# Nanobody substitutions against a Bacteroidota nucleotidyltransferase domain-containing protein

Target sequence: MDTATREYLLAKKEKVSKQFKKVMQELYGERLAKVILYGSYARGDFHEESDIDFLVVLNDESINTFREVKFVNEQINKIVLEWSMAISFVPMNIKRFEKAKTPLLHFIRKEGKIL

Starting nanobody, numbered sequentially along the chain: DVQLVESGGGLVQAGGSLRLSCAASGFTFSSYYMYWGRQAPGKGREWVSGIGPDGGDTAYASSVKGRFTISRDNAKNTLYLQMNNLKPEDTALYYCVKGPTGYFDSYGRYVNRAYWGQGTQVTVSS

Predicted complex (target, then binder):
């Protein structure tokens, strides 16, 4: 990937990340604990087809992933269309985020960037 | 495999008209929202217009509303954009877009992605 394309994608990632956080704050309000950017855009080894990976940590004691996807899907679609970037969405309650020892959470704790 | 092939671009004077077409294959065309996007030189991609699976739910960016008309023919798997009263700022590479559509990947993440064609160039001279 050439330098101009890389710089363009990095600038777009910054704008998408800000808009994604704002949309999550509007949808979730007090339920939202944090939004974390992880994966290739957090590490810097992204390519043109890479997703922007977001972990959305919620203050809820428990969550249903399909219900959260249904809740946010329309707004995520608008961001994807506006910016032409694929977005991955992973919701998680705060207790699981703090305590679980999964491979995904290992990488997020290492490379993740709180937005 | 998803294939989106745009055509109908070209050079036109300001105030003129063009009709873009997109031939779609590799998916059930009539089941998806379809869109037109564009990219001007040195700028990012922007959304232009969208249309629902049955030909309803049309929407337009404010910069093209009243001048552009999106349509589809599900029997021919074809998406259209009628562009009237073209302006120099409409100069761009125009893309046919499938989706966006969400899916769960092998890691359980919900991924939302749109598919873009190769584009057709529209150049509007003053």
């Amino acid at each position: 990937m050439d330098t101009a394309t890389r710089e363009y994608l990095l600038a777009k990632k910054e704008k998408v990340s800000k808009q994604f956080k704002k949309v999550m704050q509007e949808l979730y309000g007090e339920r939202l604990a944090k939004v974390i950017l992880y994966g290739s855009y957090a590490r810097g080894d992204f390519h043109e087809e890479s997703d922007i990976d977001f972990l959305v940590v919620l203050n809820d004691e428990s969550i249903n992933t399909f219900r959260e996807v249904k809740f946010v899907n329309e707004q995520i679609n608008k961001i994807v269309l506006e910016w032409s970037m694929a977005i991955s969405f992973v919701p998680m309650n705060i207790k699981r985020f703090e305590k679980a020892k999964t491979p995904l959470l290992h990488f997020i704790r290492k490379e993740g960037k709180i937005l | 495999d998803v294939q989106l092939v745009e055509s109908g671009g070209g050079l036109v004077q300001a105030g003129g008209s063009l009709r873009l077409s997109c031939a779609a294959s590799g998916f059930t065309f009539s089941s998806y929202y379809m869109y037109w996007g564009r990219q001007a030189p040195g700028k990012g991609r922007e959304w232009v217009s969208g249309i629902g699976p049955d030909g309803g739910d049309t929407a337009y960016a404010s910069s093209v509303k009243g001048r552009f008309t999106i349509s589809r023919d599900n029997a021919k798997n074809t998406l259209y954009l009628q562009m009237n009263n073209l302006k120099p700022e409409d100069t761009a590479l125009y893309y046919c877009v499938k989706g966006p559509t969400g899916y769960f990947d092998s890691y359980g993440r919900y991924v939302n992605r749109a598919y873009w064609g190769q584009g057709t160039q529209v150049t509007v001279s003053s």

All structures and binding outcomes here were computed by a model, and none was measured.

## Round 1: A114W

Binder Ala114, in CDR3, only grazed target Val80. With tryptophan there, predicted affinity was far lower, and the starting design remained the incumbent. The variant could not be placed reliably on the target. The bulky indole may not have fitted among the neighbouring residues as they stood.

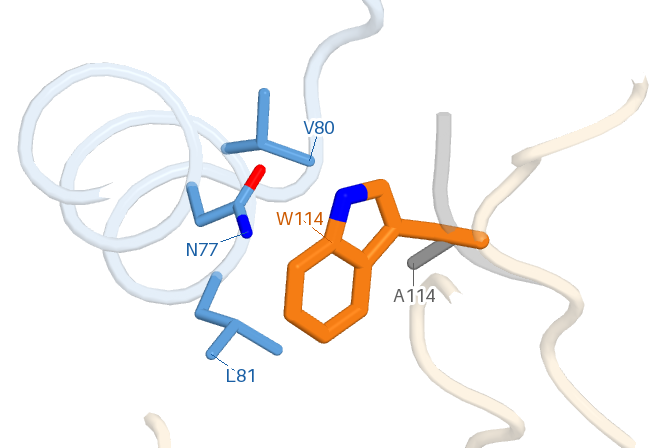
A114W laid onto the incumbent's pose, with the old side chain in gray, the new one in orange, and target Asn77, Val80 and Leu81 in blue. Each close-up shows one of several predicted models, with close polar atoms joined by dashes; some don't hold up in repeat predictions, and the text doesn't count them.

## Round 2: Y110F

In CDR3, Tyr110 lay against target Val69 and Asn73, hydrogen-bonded to Asn73, and paired its backbone with that of target Phe89. The phenylalanine variant was a poorer predicted binder and was dropped. Its pose was uncertain, but since only the hydroxyl had been removed, the bond to Asn73 probably mattered.

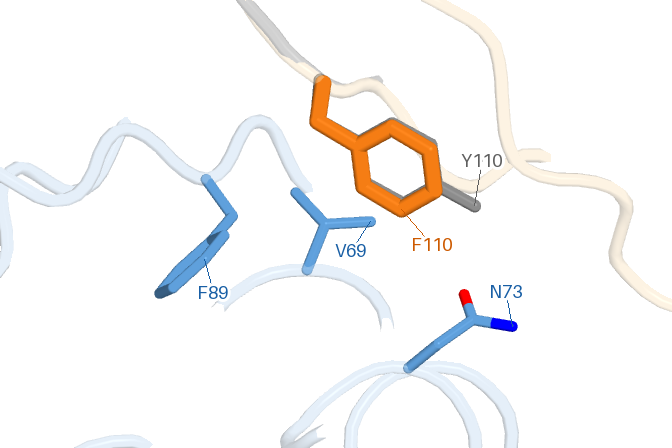
Y110F beside target Val69, Asn73 and Phe89.

## Round 3: Y35R

Tyr35, in CDR1, rested on target Leu81. Arginine gave higher predicted affinity, and this design became the incumbent. Arg35 still touched Leu81, plausibly through its aliphatic stem, while binder Val111 lost contact with target Ser88. These contacts did not explain the gain.

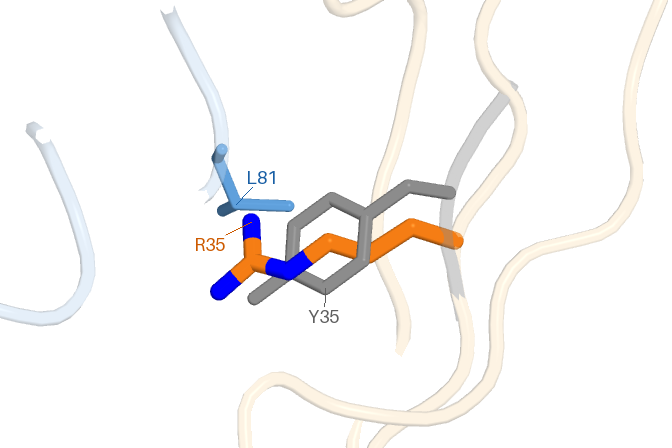
Y35R beside target Leu81.

## Round 4: F104H+R109P+Y110H

All three substitutions fell in CDR3. Phe104 covered target Thr65, Phe66 and Val69; Arg109 formed a salt bridge with target Asp53 and touched Val90; Tyr110 held target Val69, Asn73 and Phe89. The combination was a far poorer predicted binder and was discarded. No dependable pose emerged. Smaller, more polar rings may have weakened the packing, or proline may have distorted the adjacent backbone pairing, but the effects could not be separated.

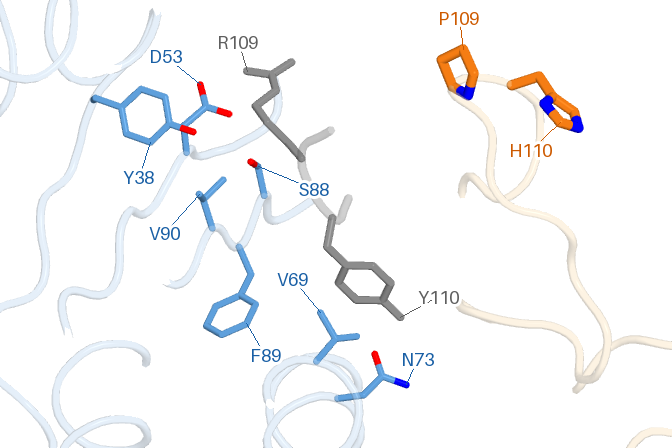
R109P+Y110H laid onto the incumbent's pose, near target Asp53, Val69, Asn73, Phe89 and Val90.

## Round 5: R109H

Binder Arg109, the partner of target Asp53 and Val90, was now replaced alone. Predicted affinity was essentially unchanged, so the incumbent stayed. His109 lost the salt bridge but lay against target Val90 and Leu104. Elsewhere, binder Trp116 reached target Leu81, and binder Phe104 left target Thr65. The ring's added packing may have offset the lost charge pair.

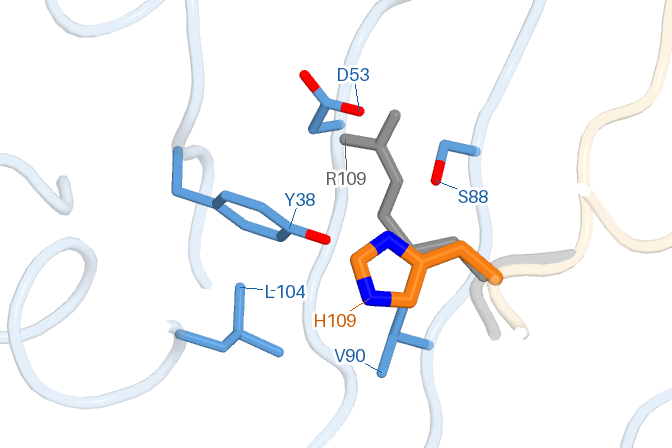
R109H among target Tyr38, Asp53, Ser88, Val90 and Leu104.

## Round 6: R35Y+T101G+N112L

Binder Arg35 touched target Leu81, while Thr101 in CDR3 had no steady partner. Asn112, in the same loop, hydrogen-bonded to target Asn73 and Asn77, touched Ile76 and Val80, and paired with the Ile87 backbone. Predicted affinity was lower, and the incumbent stood. Leu112 kept only Ile76 and the backbone bond, Tyr35 touched Leu81, and Gly101 made no lasting contact. Lost hydrogen bonds, a looser loop or the reversal of round 3 could each have contributed.

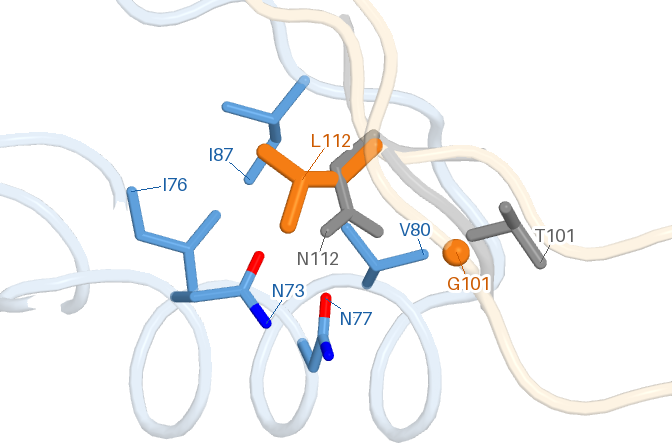
N112L+T101G with target Asn73, Ile76, Asn77, Val80 and Ile87.

## Round 7: F104E

Binder Phe104 sat on the target's helical Thr65, Phe66 and Val69. Glutamate made a much poorer predicted binder, which was set aside. The model found no convincing pose, probably because a carboxylate was ill suited to this largely nonpolar patch.

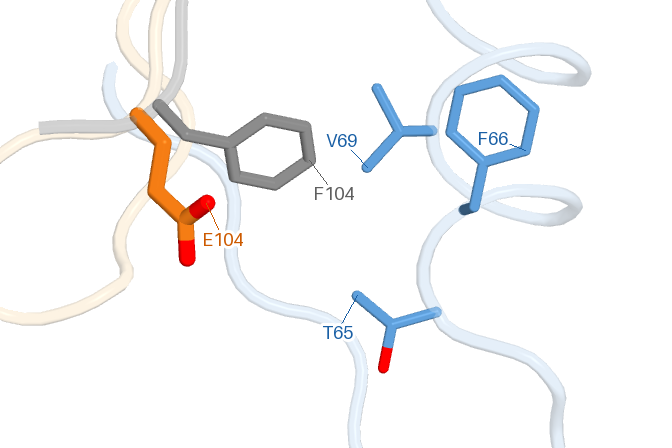
F104E beside target Thr65, Phe66 and Val69.

## Round 8: G99R

Gly99, in CDR3, had no persistent contact with the target. Predicted affinity was far lower with arginine, so glycine stayed. The complex could not be modelled with confidence. The loop may have needed glycine's small size or backbone freedom to take its shape.

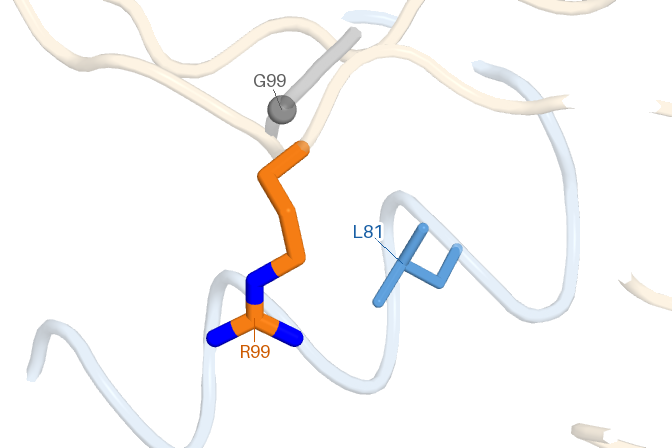
G99R with target Leu81.

## Round 9: R35Y+N112I+A114F

Binder Arg35 met target Leu81, and binder Ala114 brushed target Val80. Binder Asn112 engaged target Asn73, Ile76, Asn77, Val80 and Ile87. This variant was a far poorer predicted binder and was not kept.

Ile112 retained Ile76, Val80 and the Ile87 backbone bond but lost the bonds to the asparagines. Phe114 lay on Val80 and Leu81, with Tyr35 also on Leu81. Binder Trp47 gained a hydrogen bond to the Leu81 backbone, while binder Pro100 lost both Val80 and Leu81. Aromatic crowding there may have displaced the proline, though no substitution could be singled out.

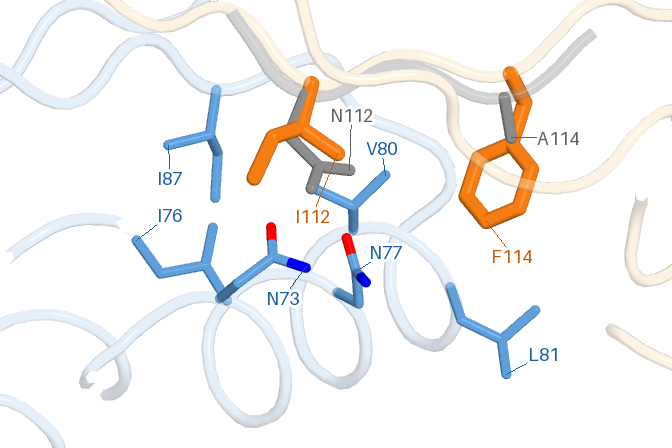
N112I+A114F with target Asn73, Ile76, Asn77, Val80, Leu81 and Ile87.

## Round 10: Y110W

Binder Tyr110 contacted target Val69 and bonded to Asn73 and the Phe89 backbone. Tryptophan gave lower predicted affinity, leaving the incumbent in place. Trp110 preserved those interactions and added packing against Phe89, but binder Asn112 lost target Val80. The larger ring may have nudged the loop out of its best fit.

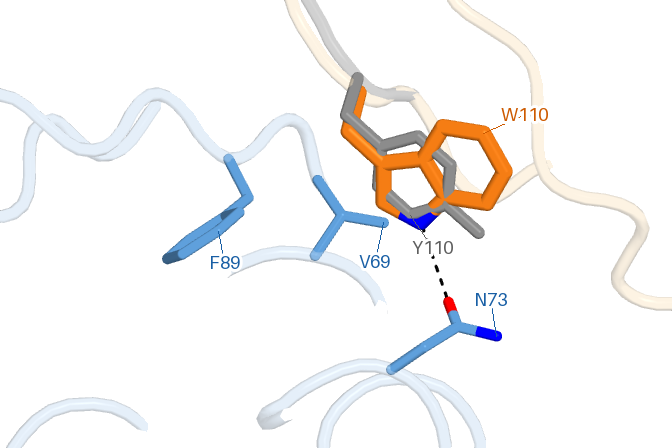
Y110W beside target Val69, Asn73 and Phe89.

## Round 11: G99I+F104Y+Y110V

In the binder, Gly99 had no regular partner, Phe104 covered target Thr65, Phe66 and Val69, and Tyr110 engaged target Val69, Asn73 and Phe89. Predicted affinity was much lower, and the variant was dropped. No trustworthy pose was found. Valine could supply neither tyrosine's ring nor its hydroxyl, and isoleucine may have strained the loop; the effect of F104Y itself remained unknown.

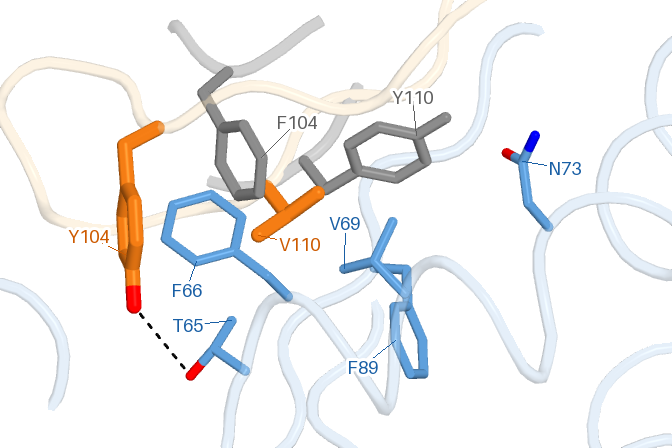
Y110V+F104Y with target Thr65, Phe66, Val69, Asn73 and Phe89.

## Round 12: R109S

Binder Arg109 paired with target Asp53 and leaned on Val90. The serine variant was a poorer predicted binder and was not carried forward. Ser109 only skimmed target Tyr38, Ser88, Phe89 and Val90. Unlike histidine, it apparently offered too little packing to make up for the salt bridge.

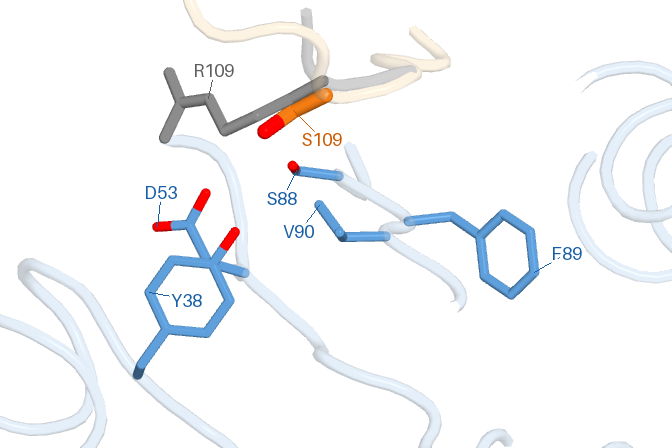
R109S among target Tyr38, Asp53, Ser88, Phe89 and Val90.

## Round 13: R109H+N112I+A114W

Binder Arg109 held target Asp53 and Val90, and binder Ala114 lightly touched target Val80. Binder Asn112 bonded to target Asn73, Asn77 and Ile87 and rested on Ile76 and Val80. Together the substitutions made a better predicted binder, which became the incumbent.

His109 lay against target Val90 and Leu104. Ile112 kept Ile76, Val80 and the Ile87 backbone bond. Trp114 hydrogen-bonded to the Val80 backbone and touched target Leu81. The surroundings also shifted: binder Tyr33 replaced Arg35 on target Leu81, framework Trp47 replaced Trp116 on target Ser84, and framework Arg45 formed a salt bridge with target Glu49.

A114W alone had been very costly in the starting design and R109H had been neutral, so the gain seemed to depend on context. Arg35 or Ile112 may have let the indole settle, making a hydrogen bond unavailable to the phenylalanine of round 9.

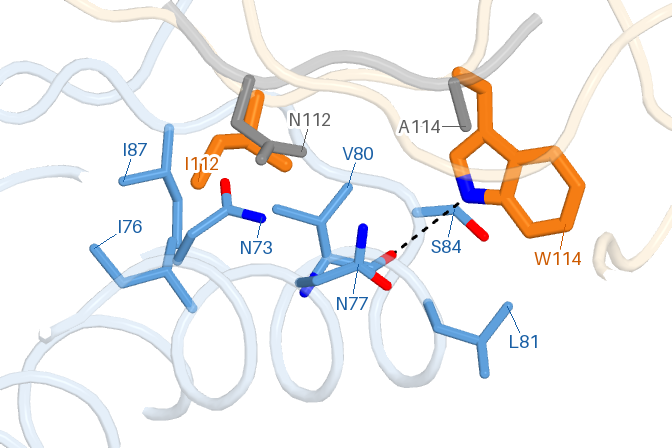
N112I+A114W with target Ile76, Val80, Leu81, Ser84 and Ile87.

## Round 14: P100R+Y110T+R113A

Within CDR3, Pro100 lay on target Asn77, Val80 and Leu81, its backbone bonded to Asn77. Tyr110 held target Val69, Asn73 and Phe89, and Arg113 formed a salt bridge with target Asp51 and touched Ala86. Predicted affinity was far lower, so the incumbent remained. The variant's placement was unreliable. Losing proline's rigidity, the aromatic ring or the charge pair could each have been responsible.

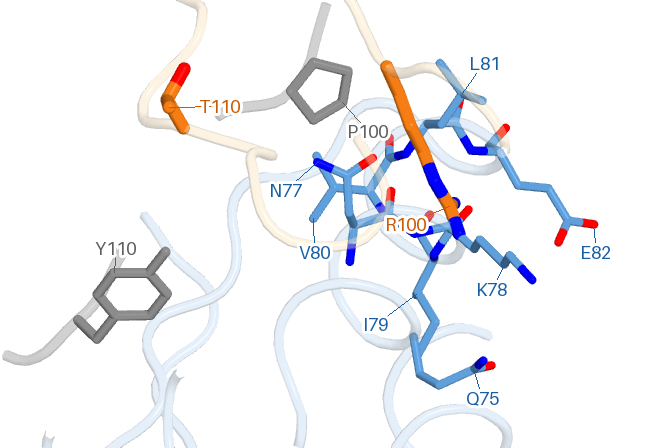
Y110T+P100R laid onto the incumbent's pose, with target residues Gln75 through Glu82.

## Round 15: T101S

Binder Thr101 made only glancing contact with target Asn77. With serine, predicted affinity was higher, and the substitution was kept. Ser101 touched Asn77 just as lightly, so that contact did not account for the gain. Removing a methyl group may have eased the loop's conformation.

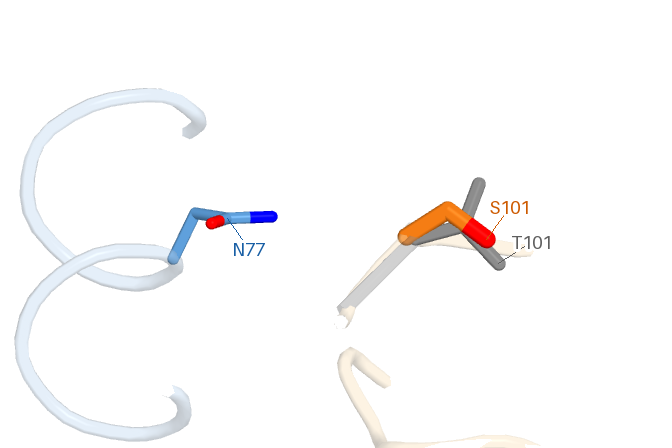
T101S beside target Asn77.

## The final design

The best design carried Y35R+T101S+R109H+N112I+A114W. It was a far better predicted binder than the start, with a confidently modelled interface.

Final sequence: DVQLVESGGGLVQAGGSLRLSCAASGFTFSSYYMRWGRQAPGKGREWVSGIGPDGGDTAYASSVKGRFTISRDNAKNTLYLQMNNLKPEDTALYYCVKGPSGYFDSYGHYVIRWYWGQGTQVTVSS

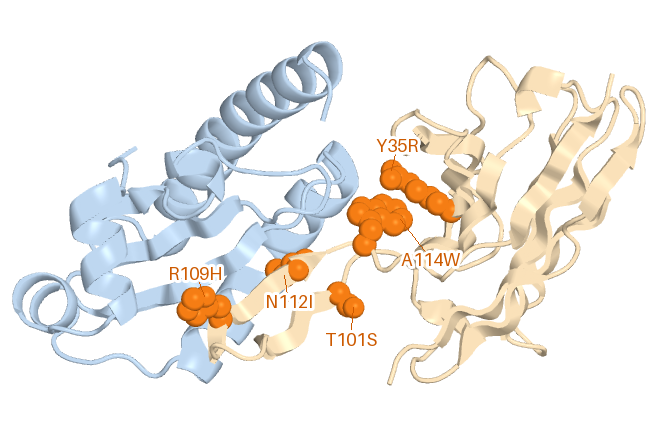
The final complex, with the target in pale blue, the binder in pale orange, and side chains that differ from the start as orange spheres.

## What the predictions favored

CDR3 carried most of the interface, pairing its backbone at positions 110 and 112 with target Phe89 and Ile87 while its side chains covered the neighbouring helical surface. The predictions favored tyrosine at binder position 110, for its ring and its bond to target Asn73, and a nonpolar ring at 104, against target Phe66 and Val69. Binder Pro100 stayed on target Asn77, Val80 and Leu81, though it was never varied alone. Position 109 accepted either arginine, for a salt bridge, or histidine, for packing.

Around target Ile76, Val80 and Leu81, the favored arrangement was binder Ile112 and Trp114, accompanied by His109 and Arg35. In the final model, binder Arg35 and Trp47 both hydrogen-bonded to target Ser84. Serine was preferred to threonine at binder position 101.

The predictions argued against replacing binder Tyr110, or placing bulk at 99, glutamate at 104 or serine at 109. Large rings at 114 fared badly in the designs bearing Tyr35 and Arg109, so that position was best judged together with the rest of the interface.